# Substitutions at the interface of a nanobody with a KOW domain protein

The target is a KOW domain-containing protein from Eubacteriales: MCSHVSDLVISLAGRDRDEVMLVVREEENFLWLANGKLRRAEKPKRKKRRHTTFVAHCDERTREKLLTTGRLTNSDIRKALSIWAGENQNTDQERESEHG

The starting binder is a 126-residue nanobody (VHH): QVQLVESGGGLVQPGGSLRLSCVASGFTSRPPKIDIMGWFRQAPGKEREGLSRIIETPGGATSYSDSVKGRFTISRDNAKNTVYLQMNSLKPEDTAVYYCARSLFNTVERAKFAYWGQGTQVTVSS

Backbone model:
């Protein structure tokens, strides 16, 4: 079984349903999730693994930092989520607007 | 542009079953980061109610509202761009117009269902 530490998942239930979050810590049947906003890095939310689903791997810099240091700041987490979310949409739109 | 067409509604007796289909067509040229399809319903004079959703990610997942859990099953056939809702043990309270909806989620914000079908009527009556 591959570790999901550093992966991006989406919550399937509860107050965080449909929220994309980063896995900061993993247990056998639980994931600890943070988004750097309401679910802060210093107080991640513990969720049953089966109440989440895998979305994507985060960028390599963020993954390496978490795996080597064991910690991410709220700013790190927000940046990782923004990189994932903005790679296709915001960058393409901003370029086209600026040049067109 | 995305279009969704529901089918499979009709009149059925209490305790009966129906299978709804939702065919998606007219995709954008860019695939979404998260593709969520869901089933909703609205009875006259009531607010629209979310029933079930299926998330098209490598992990995949389904979820259900408490009102239909155990009776309804969502599934997807990616080859046909079709999502299904199998409805068993139907009750008069399930009478409503049923809609499929799609969220092509590309932001860190909570998913919003931006695309809706026109609906199919389900009537459960003796």
């Amino acid at each position: 079984m591959c570790s999901h530490v550093s992966d991006l998942v989406i919550s399937l239930a509860g107050r965080d349903r449909d929220e994309v979050m980063l896995v900061v810590r993993e247990e056998e049947n639980f994931l600890w999730l943070a988004n750097g906003k309401l679910r802060r890095a210093e107080k991640p939310k513990r969720k049953k693994r089966r109440h989440t689903t895998f979305v994507a791997h985060c960028d390599e810099r963020t993954r390496e930092k978490l795996l080597t240091t064991g910690r991410l700041t709220n700013s790190d987490i927000r940046k990782a989520l923004s990189i994932w979310a903005g790679e296709n949409q915001n960058t393409d739109q901003e370029r086209e607007s600026e040049h067109g | 542009q995305v279009q969704l067409v529901e089918s499979g509604g009709g009149l059925v007796q209490p305790g009966g079953s129906l299978r709804l289909s939702c065919v998606a067509s007219g995709f954008t040229s860019r695939p979404p980061k998260i593709d969520i399809m869901g089933w909703f319903r609205q009875a006259p004079g009531k607010e629209r109610e979310g029933l079930s959703r299926i998330i098209e990610t490598p992990g995949g997942a389904t979820s259900y509202s408490d009102s239909v859990k155990g009776r309804f099953t969502i599934s997807r056939d990616n080859a046909k761009n079709t999502v299904y809702l199998q409805m068993n043990s139907l009750k008069p309270e399930d009478t409503a117009v049923y809609y499929c909806a799609r969220s092509l989620f590309n932001t860190v914000e909570r998913a919003k269902f931006a695309y809706w079908g026109q609906g199919t009527q389900v009537t459960v009556s003796s």

Residues are numbered sequentially along each chain, not by an antibody scheme. All structures and effects on binding come from computational predictions of the complex, and none is measured.

The site combines strand residues of the target (Ile10, Asp18, Val20 and Thr53 to Val55), loop residues (Leu12, Arg15, Arg17) and helical residues (Leu81, Trp84, Ala85). In the starting model, the binder's CDR1 lies against target Trp84, CDR2 runs along target Thr53 to Val55, and CDR3 reaches from target Arg15 to the helix. Each step modifies the parent sequence, meaning the best design up to that point.

## CDR2 and CDR3 against the strands and helix

Step 1 changes glycine 59 to arginine, asparagine 106 to aspartate and arginine 110 to tyrosine. Following these substitutions, the complex is predicted to be less stable. In the parent, the binder's Gly59 backbone hydrogen-bonds to target Thr53 and Phe54, and its Arg110 to the backbone of target Arg15. Either anchor may be disturbed, but the variant cannot be placed reliably and the cause remains open.

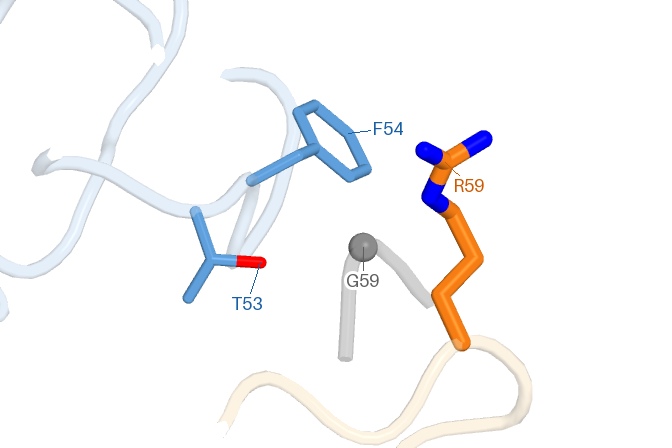
Glycine 59 to arginine near target Thr53 and Phe54, overlaid on the parent pose, with the old side chain gray, the new one orange and target residues blue. The close-ups each come from a single predicted structure, whose polar contacts are dashed; the text counts only contacts that most of the models share.

In step 2, what threonine 57 to methionine and alanine 111 to threonine do to predicted binding is weaken it. Binder Thr57 hydrogen-bonds to the backbone of target Phe54 and rests on target Val55, while binder Ala111 sits against target Asp18. Methionine lacks the hydroxyl and threonine needs more room than alanine, although the variant's model is too uncertain to confirm either explanation.

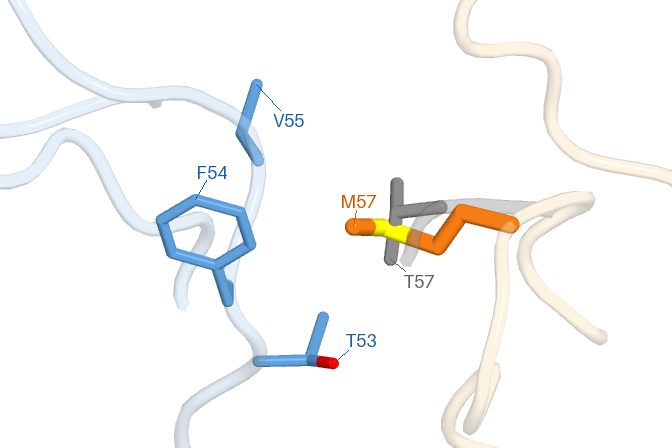
Threonine 57 to methionine, overlaid on the parent pose, with target Thr53, Phe54 and Val55.

With alanine 61 to valine, asparagine 106 to threonine and glutamate 109 to arginine in step 3, the modelled association seems to deteriorate. Of the original residues, only Ala61 makes substantial contact, fitting against target Leu12 and Thr53. A branched valine may crowd that spot, but no dependable arrangement emerges to show it.

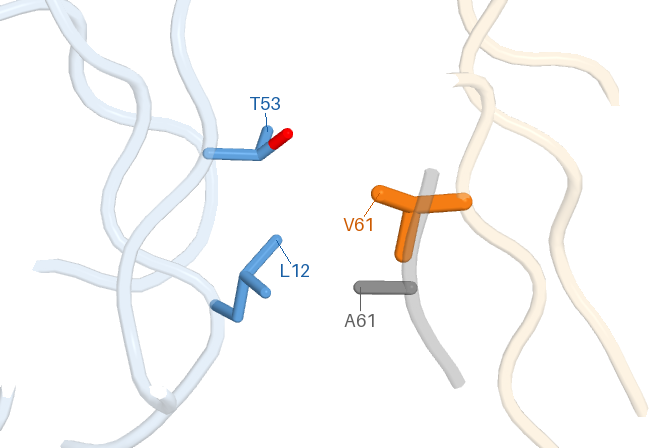
Alanine 61 to valine beside target Leu12 and Thr53.

The step 4 variant, isoleucine 55 to proline, threonine 57 to alanine and threonine 107 to serine, shows a loss in predicted affinity. In the parent, Ile55 makes hydrophobic contact with target Ile10, whereas Thr107 only grazes the helix. Proline could distort the CDR2 backbone, and alanine cannot supply the side-chain hydrogen bond of Thr57. The new contacts are unresolved, and the starting design remains the parent sequence.

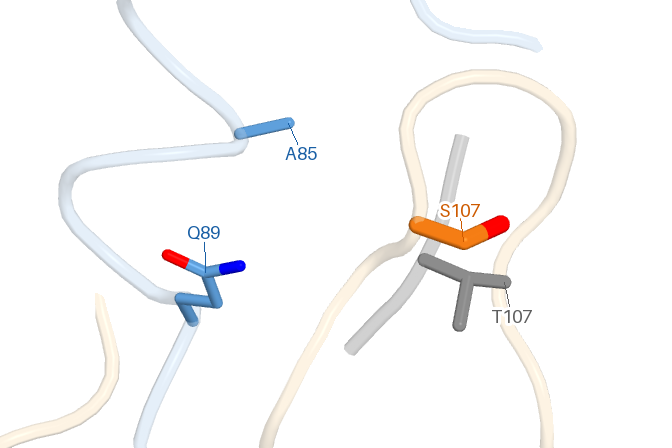
Threonine 107 to serine near target Ala85 and Gln89.

Step 5 changes glycine 59 to aspartate, phenylalanine 105 to methionine and valine 108 to proline, after which the computed complex is more stable. Where binder Val108 rests on target Leu81, Pro108 meets both Leu81 and Trp84 and forms a backbone hydrogen bond with target Val20. Binder Glu109 gains a salt bridge to target Lys37, and binder Ser63 a contact with target Leu12.

There are apparent costs: Met105 touches the target more lightly than phenylalanine, CDR2 loses hydrogen bonds to target Thr53 and Phe54, and binder Arg110 approaches the like charge of target Arg17. Proline plausibly settles CDR3 into a better shape, but its effect is not isolated. All three substitutions are carried forward.

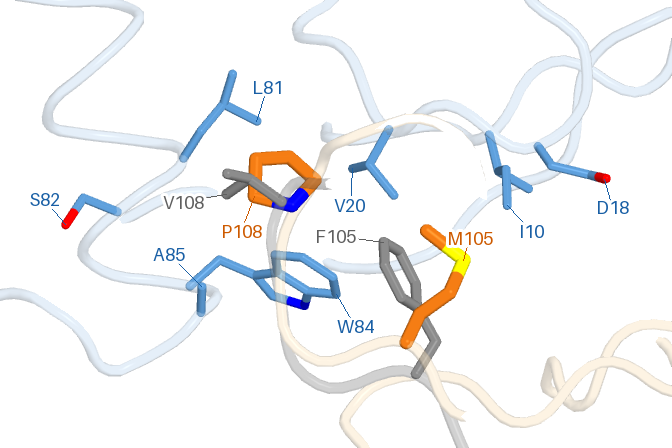
Valine 108 to proline and phenylalanine 105 to methionine among target Ile10, Asp18, Val20, Leu81 and Trp84.

In step 6, the expected effect of proline 108 to histidine is weaker binding. His108 keeps the contact with target Leu81 and hydrogen-bonds to target Lys37, but gives up the backbone bond to target Val20 and the packing against Trp84. Binder Ser63 also leaves target Leu12. The compact, nonpolar proline ring appears to suit this hydrophobic patch better than a polar one, and it is retained.

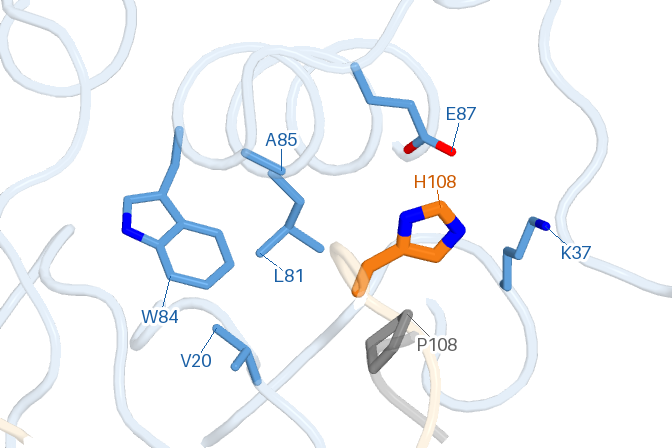
Proline 108 to histidine with target Val20, Lys37, Leu81 and Trp84.

## The CDR2 turn and its flanking loops

With isoleucine 34 to leucine and proline 58 to glycine in step 7, the predicted association seems to weaken. Binder Ile34 lies against target Val55 and Trp84, while Pro58 only brushes target Phe54. Leucine is similarly hydrophobic but branches differently and may fit less well. Without a trustworthy model of the variant, neither substitution can be singled out.

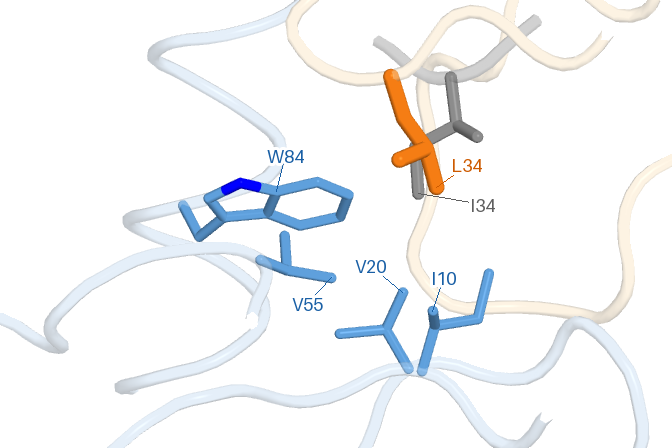
Isoleucine 34 to leucine among target Ile10, Val20, Val55 and Trp84.

Step 8 combines proline 58 to glycine, serine 103 to alanine and asparagine 106 to threonine, for a loss in computed affinity. Before and after, binder residue 58 skims target Phe54, residue 106 skims target Ala85, and residue 103 has no consistent partner. The contacts do not explain the loss.

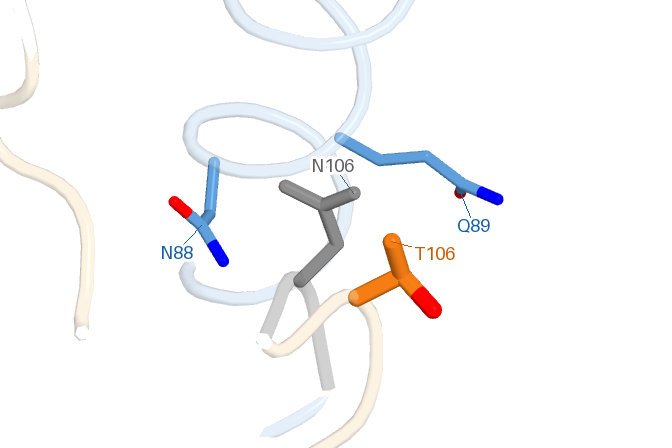
Asparagine 106 to threonine near target Asn88 and Gln89, with the parent overlaid on the new pose.

Following arginine 30 to proline, threonine 57 to glycine and proline 58 to glycine in step 9, the complex is predicted to be more stable. The substituted residues make little or no contact in either design, but their neighbours change. Binder Asp59 now lies against target Phe54 and pairs with its backbone, and binder Gly60 regains its hydrogen bond to target Thr53, although Ser63 loses target Leu12. The added glycines may let the turn bend toward the strand. Since Gly58 also occurs in two less favorable variants, any benefit from it probably depends on context. All three substitutions enter the parent sequence.

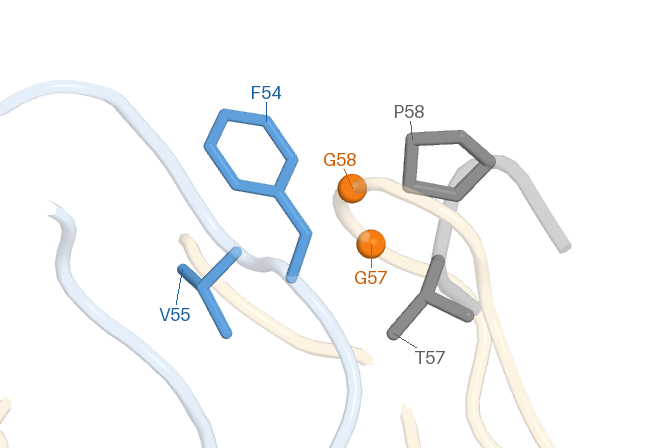
Proline 58 to glycine and threonine 57 to glycine beside target Phe54 and Val55, with the parent overlaid on the new pose.

## CDR1 and CDR2 from the helix to the strand edge

Step 10 changes lysine 33 to asparagine, and what this does to predicted binding is weaken it greatly. Binder Lys33 lies along target Trp84 and Ala85 and hydrogen-bonds to the Trp84 backbone. Asparagine is probably too short to do both, and the variant has no well-defined position on the target.

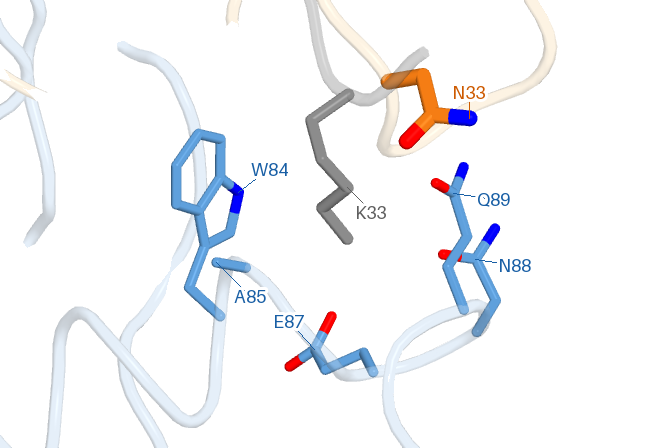
Lysine 33 to asparagine, overlaid on the parent pose, near target Trp84, Ala85 and Asn88.

With isoleucine 34 to leucine, isoleucine 36 to threonine and aspartate 59 to glutamate in step 11, the modelled association seems to deteriorate sharply. Each original residue has a partner on the target: Val55 and Trp84 for Ile34, Asp18 for Ile36, and Phe54 for Asp59. Altering branching, polarity and length together may spoil the fit, but the variant's geometry is too uncertain to say where.

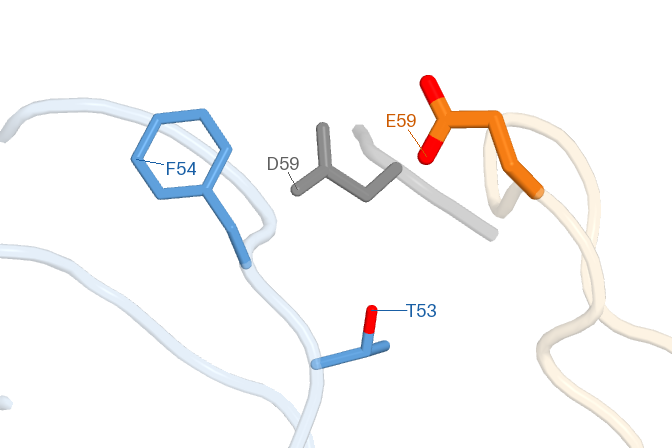
Aspartate 59 to glutamate, overlaid on the parent pose, with target Thr53 and Phe54.

The step 12 variant, proline 32 to glycine, isoleucine 36 to valine and glycine 58 to methionine, shows a large loss in predicted affinity. Binder Pro32 has no lasting contact but may stiffen CDR1. Valine offers target Asp18 less surface than isoleucine, and methionine may restrict the turn beside target Phe54 and Val55. These remain inferences, since the variant cannot be positioned with confidence.

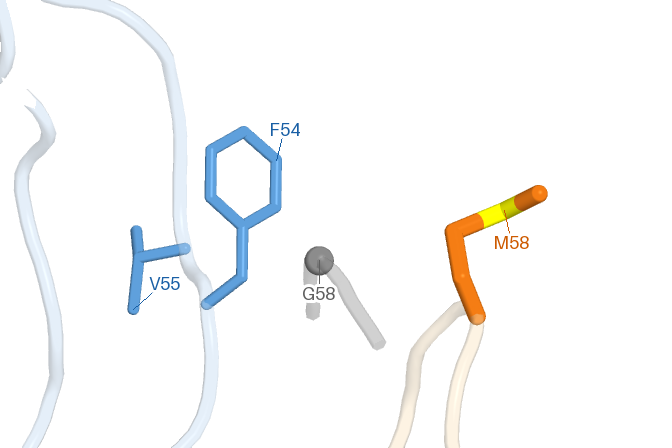
Glycine 58 to methionine, overlaid on the parent pose, with target Phe54 and Val55.

Following isoleucine 36 to methionine and alanine 61 to glycine in step 13, the computed complex is much less stable. Met36 still meets target Asp18, but Gly61 loses the contacts of alanine with target Leu12 and Thr53. Elsewhere, binder Pro108 loses its packing against target Val20, and binder Lys33 picks up target Asn88. The missing methyl group is a plausible cause, though Met36 may contribute.

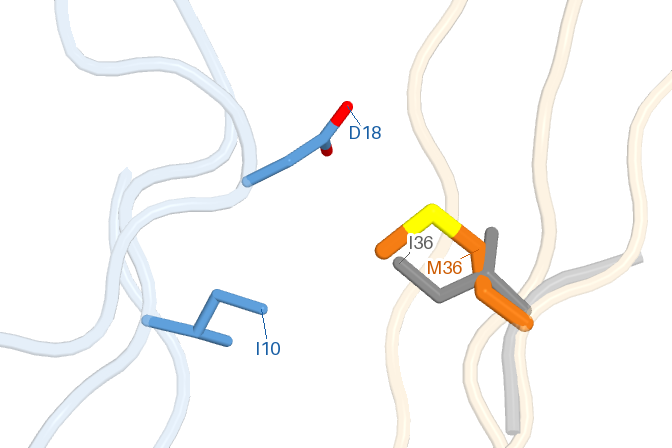
Isoleucine 36 to methionine near target Ile10 and Asp18.

In step 14, alanine 61 to asparagine alone weakens predicted binding severely. Asn61 touches the same target residues as alanine, Leu12 and Thr53, so lost contacts are not the explanation. A larger, polar amide may be costly to hold against leucine. Together with the valine and glycine variants, this suggests that the position suits a methyl group, and Ala61 stays.

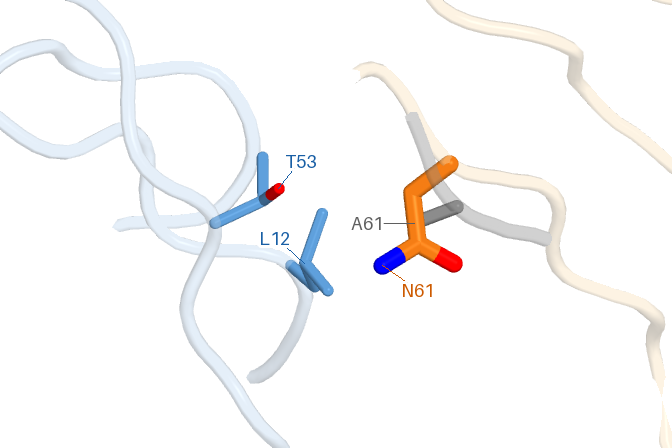
Alanine 61 to asparagine beside target Leu12 and Thr53.

## The interface rim and supporting residues

With threonine 107 to glycine in step 15, the predicted association seems to improve. Both residues make only glancing contact with target Trp84 and Ala85, so the contacts offer no reason. Glycine may ease the backbone conformation next to binder Pro108. The substitution is carried forward.

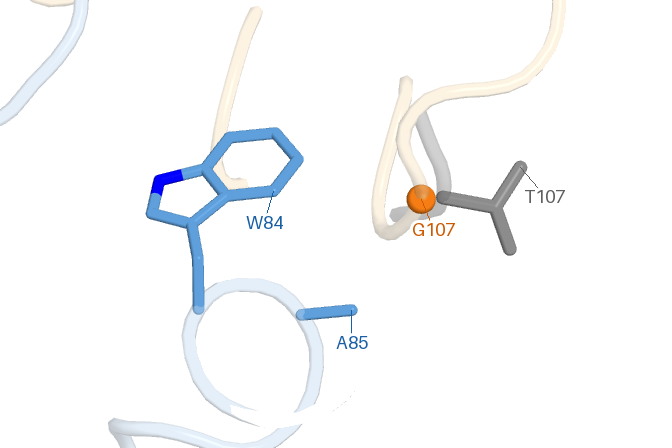
Threonine 107 to glycine near target Trp84 and Ala85.

Step 16, methionine 37 to threonine, gives a large loss in computed affinity. Neither residue engages the target consistently. Methionine may support the binding loops from within the nanobody in a way that the shorter, polar threonine cannot.

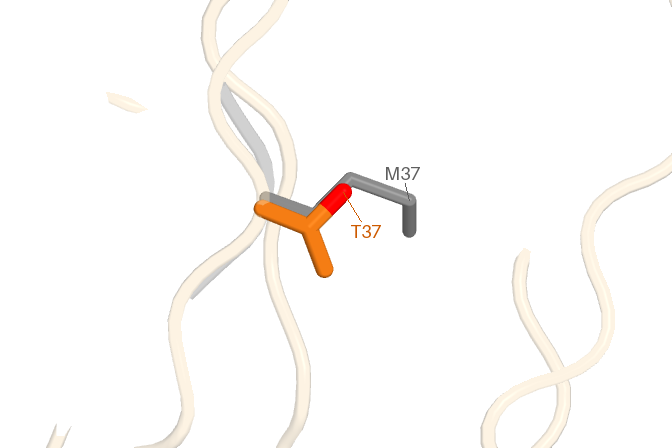
Methionine 37 to threonine, with no target residue close enough to be drawn.

Following glycine 60 to threonine and phenylalanine 113 to tyrosine in step 17, the complex is predicted to be more stable. Thr60 loses the backbone hydrogen bond of glycine to target Thr53, and residue 113 has no persistent contact in either form. Binder Ile34, however, gains a contact with target Val20. The benefit may be an indirect adjustment of the loops, and both substitutions join the parent sequence.

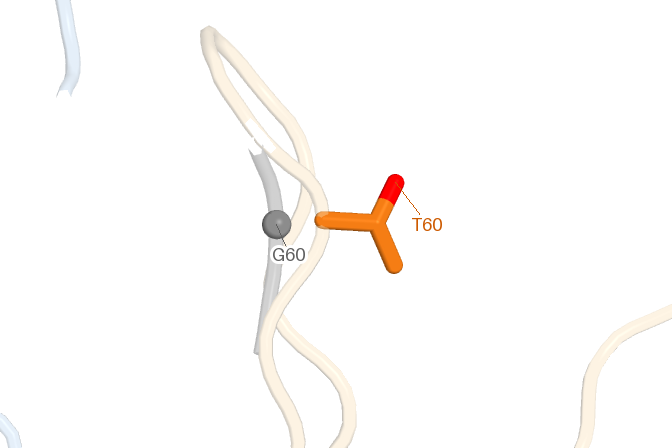
Glycine 60 to threonine, with no target residue near enough to appear.

## The charged patch and the helix

Step 18 changes lysine 33 to tyrosine, arginine 53 to histidine and arginine 110 to tyrosine, and the expected effect is much weaker binding. In the parent, Arg53 forms a salt bridge with target Asp18 despite lying close to target Arg17. Binder Arg110 forms another with target Glu19 and hydrogen-bonds to the backbone of target Arg15 and Arg17, while binder Lys33 holds the helix. Largely neutral rings are unlikely to reproduce these interactions, although the variant yields no reliable structure of the complex. The substitutions are not kept.

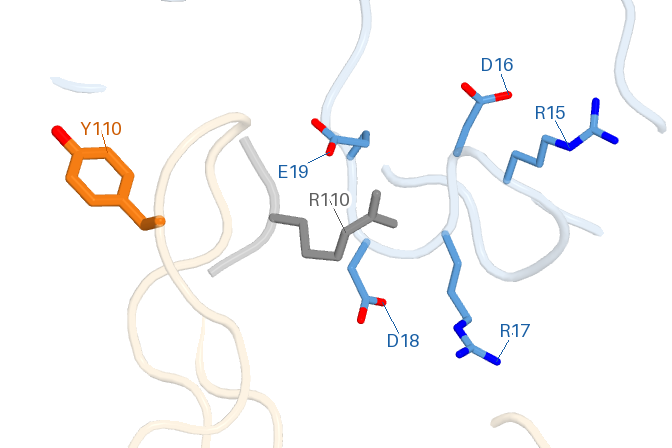
Arginine 110 to tyrosine, overlaid on the parent pose, with target Arg15 through Glu19.

## The complete interface

The best design overall is the step 17 variant: QVQLVESGGGLVQPGGSLRLSCVASGFTSPPPKIDIMGWFRQAPGKEREGLSRIIEGGDTATSYSDSVKGRFTISRDNAKNTVYLQMNSLKPEDTAVYYCARSLMNGPERAKYAYWGQGTQVTVSS

It differs from the start by Pro30, Gly57, Gly58, Asp59, Thr60, Met105, Gly107, Pro108 and Tyr113. Its predicted binding is far better than that of the starting design, and its interface is modelled with confidence.

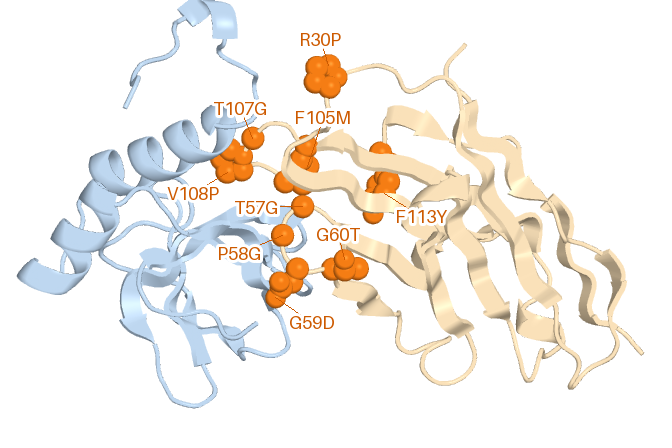
The final complex, with the target pale blue, the binder pale orange and side chains that differ from the start as orange spheres.

The predictions favor a binder that covers the target's hydrophobic surface with closely fitting nonpolar side chains. Binder Ile34 and Pro108 share target Val20 and Trp84, binder Ile55 and Met105 cover target Ile10, and the small Ala61 fits against target Leu12 and Thr53. Binder Ile36 rests against target Asp18.

Around these contacts, the models favor long, charged side chains: Lys33 at the target helix, Arg53 and Arg110 opposite target Asp18 and Glu19, and Glu109 opposite target Lys37. Backbone hydrogen bonds join binder Pro108 to target Val20 and binder Asp59 to target Phe54, with Asp59 also reaching target Met1. Nearby glycines at binder positions 57, 58 and 107 may help those backbones align.

The clearest substitutions to avoid, each unfavorable alone in the predictions, are asparagine at binder position 33 or 61, histidine at 108 and threonine at the noncontacting position 37. Replacing binder Ile34, Ile36, Arg53, Ile55 or Arg110 is also disfavored, though that evidence comes only from combined substitutions.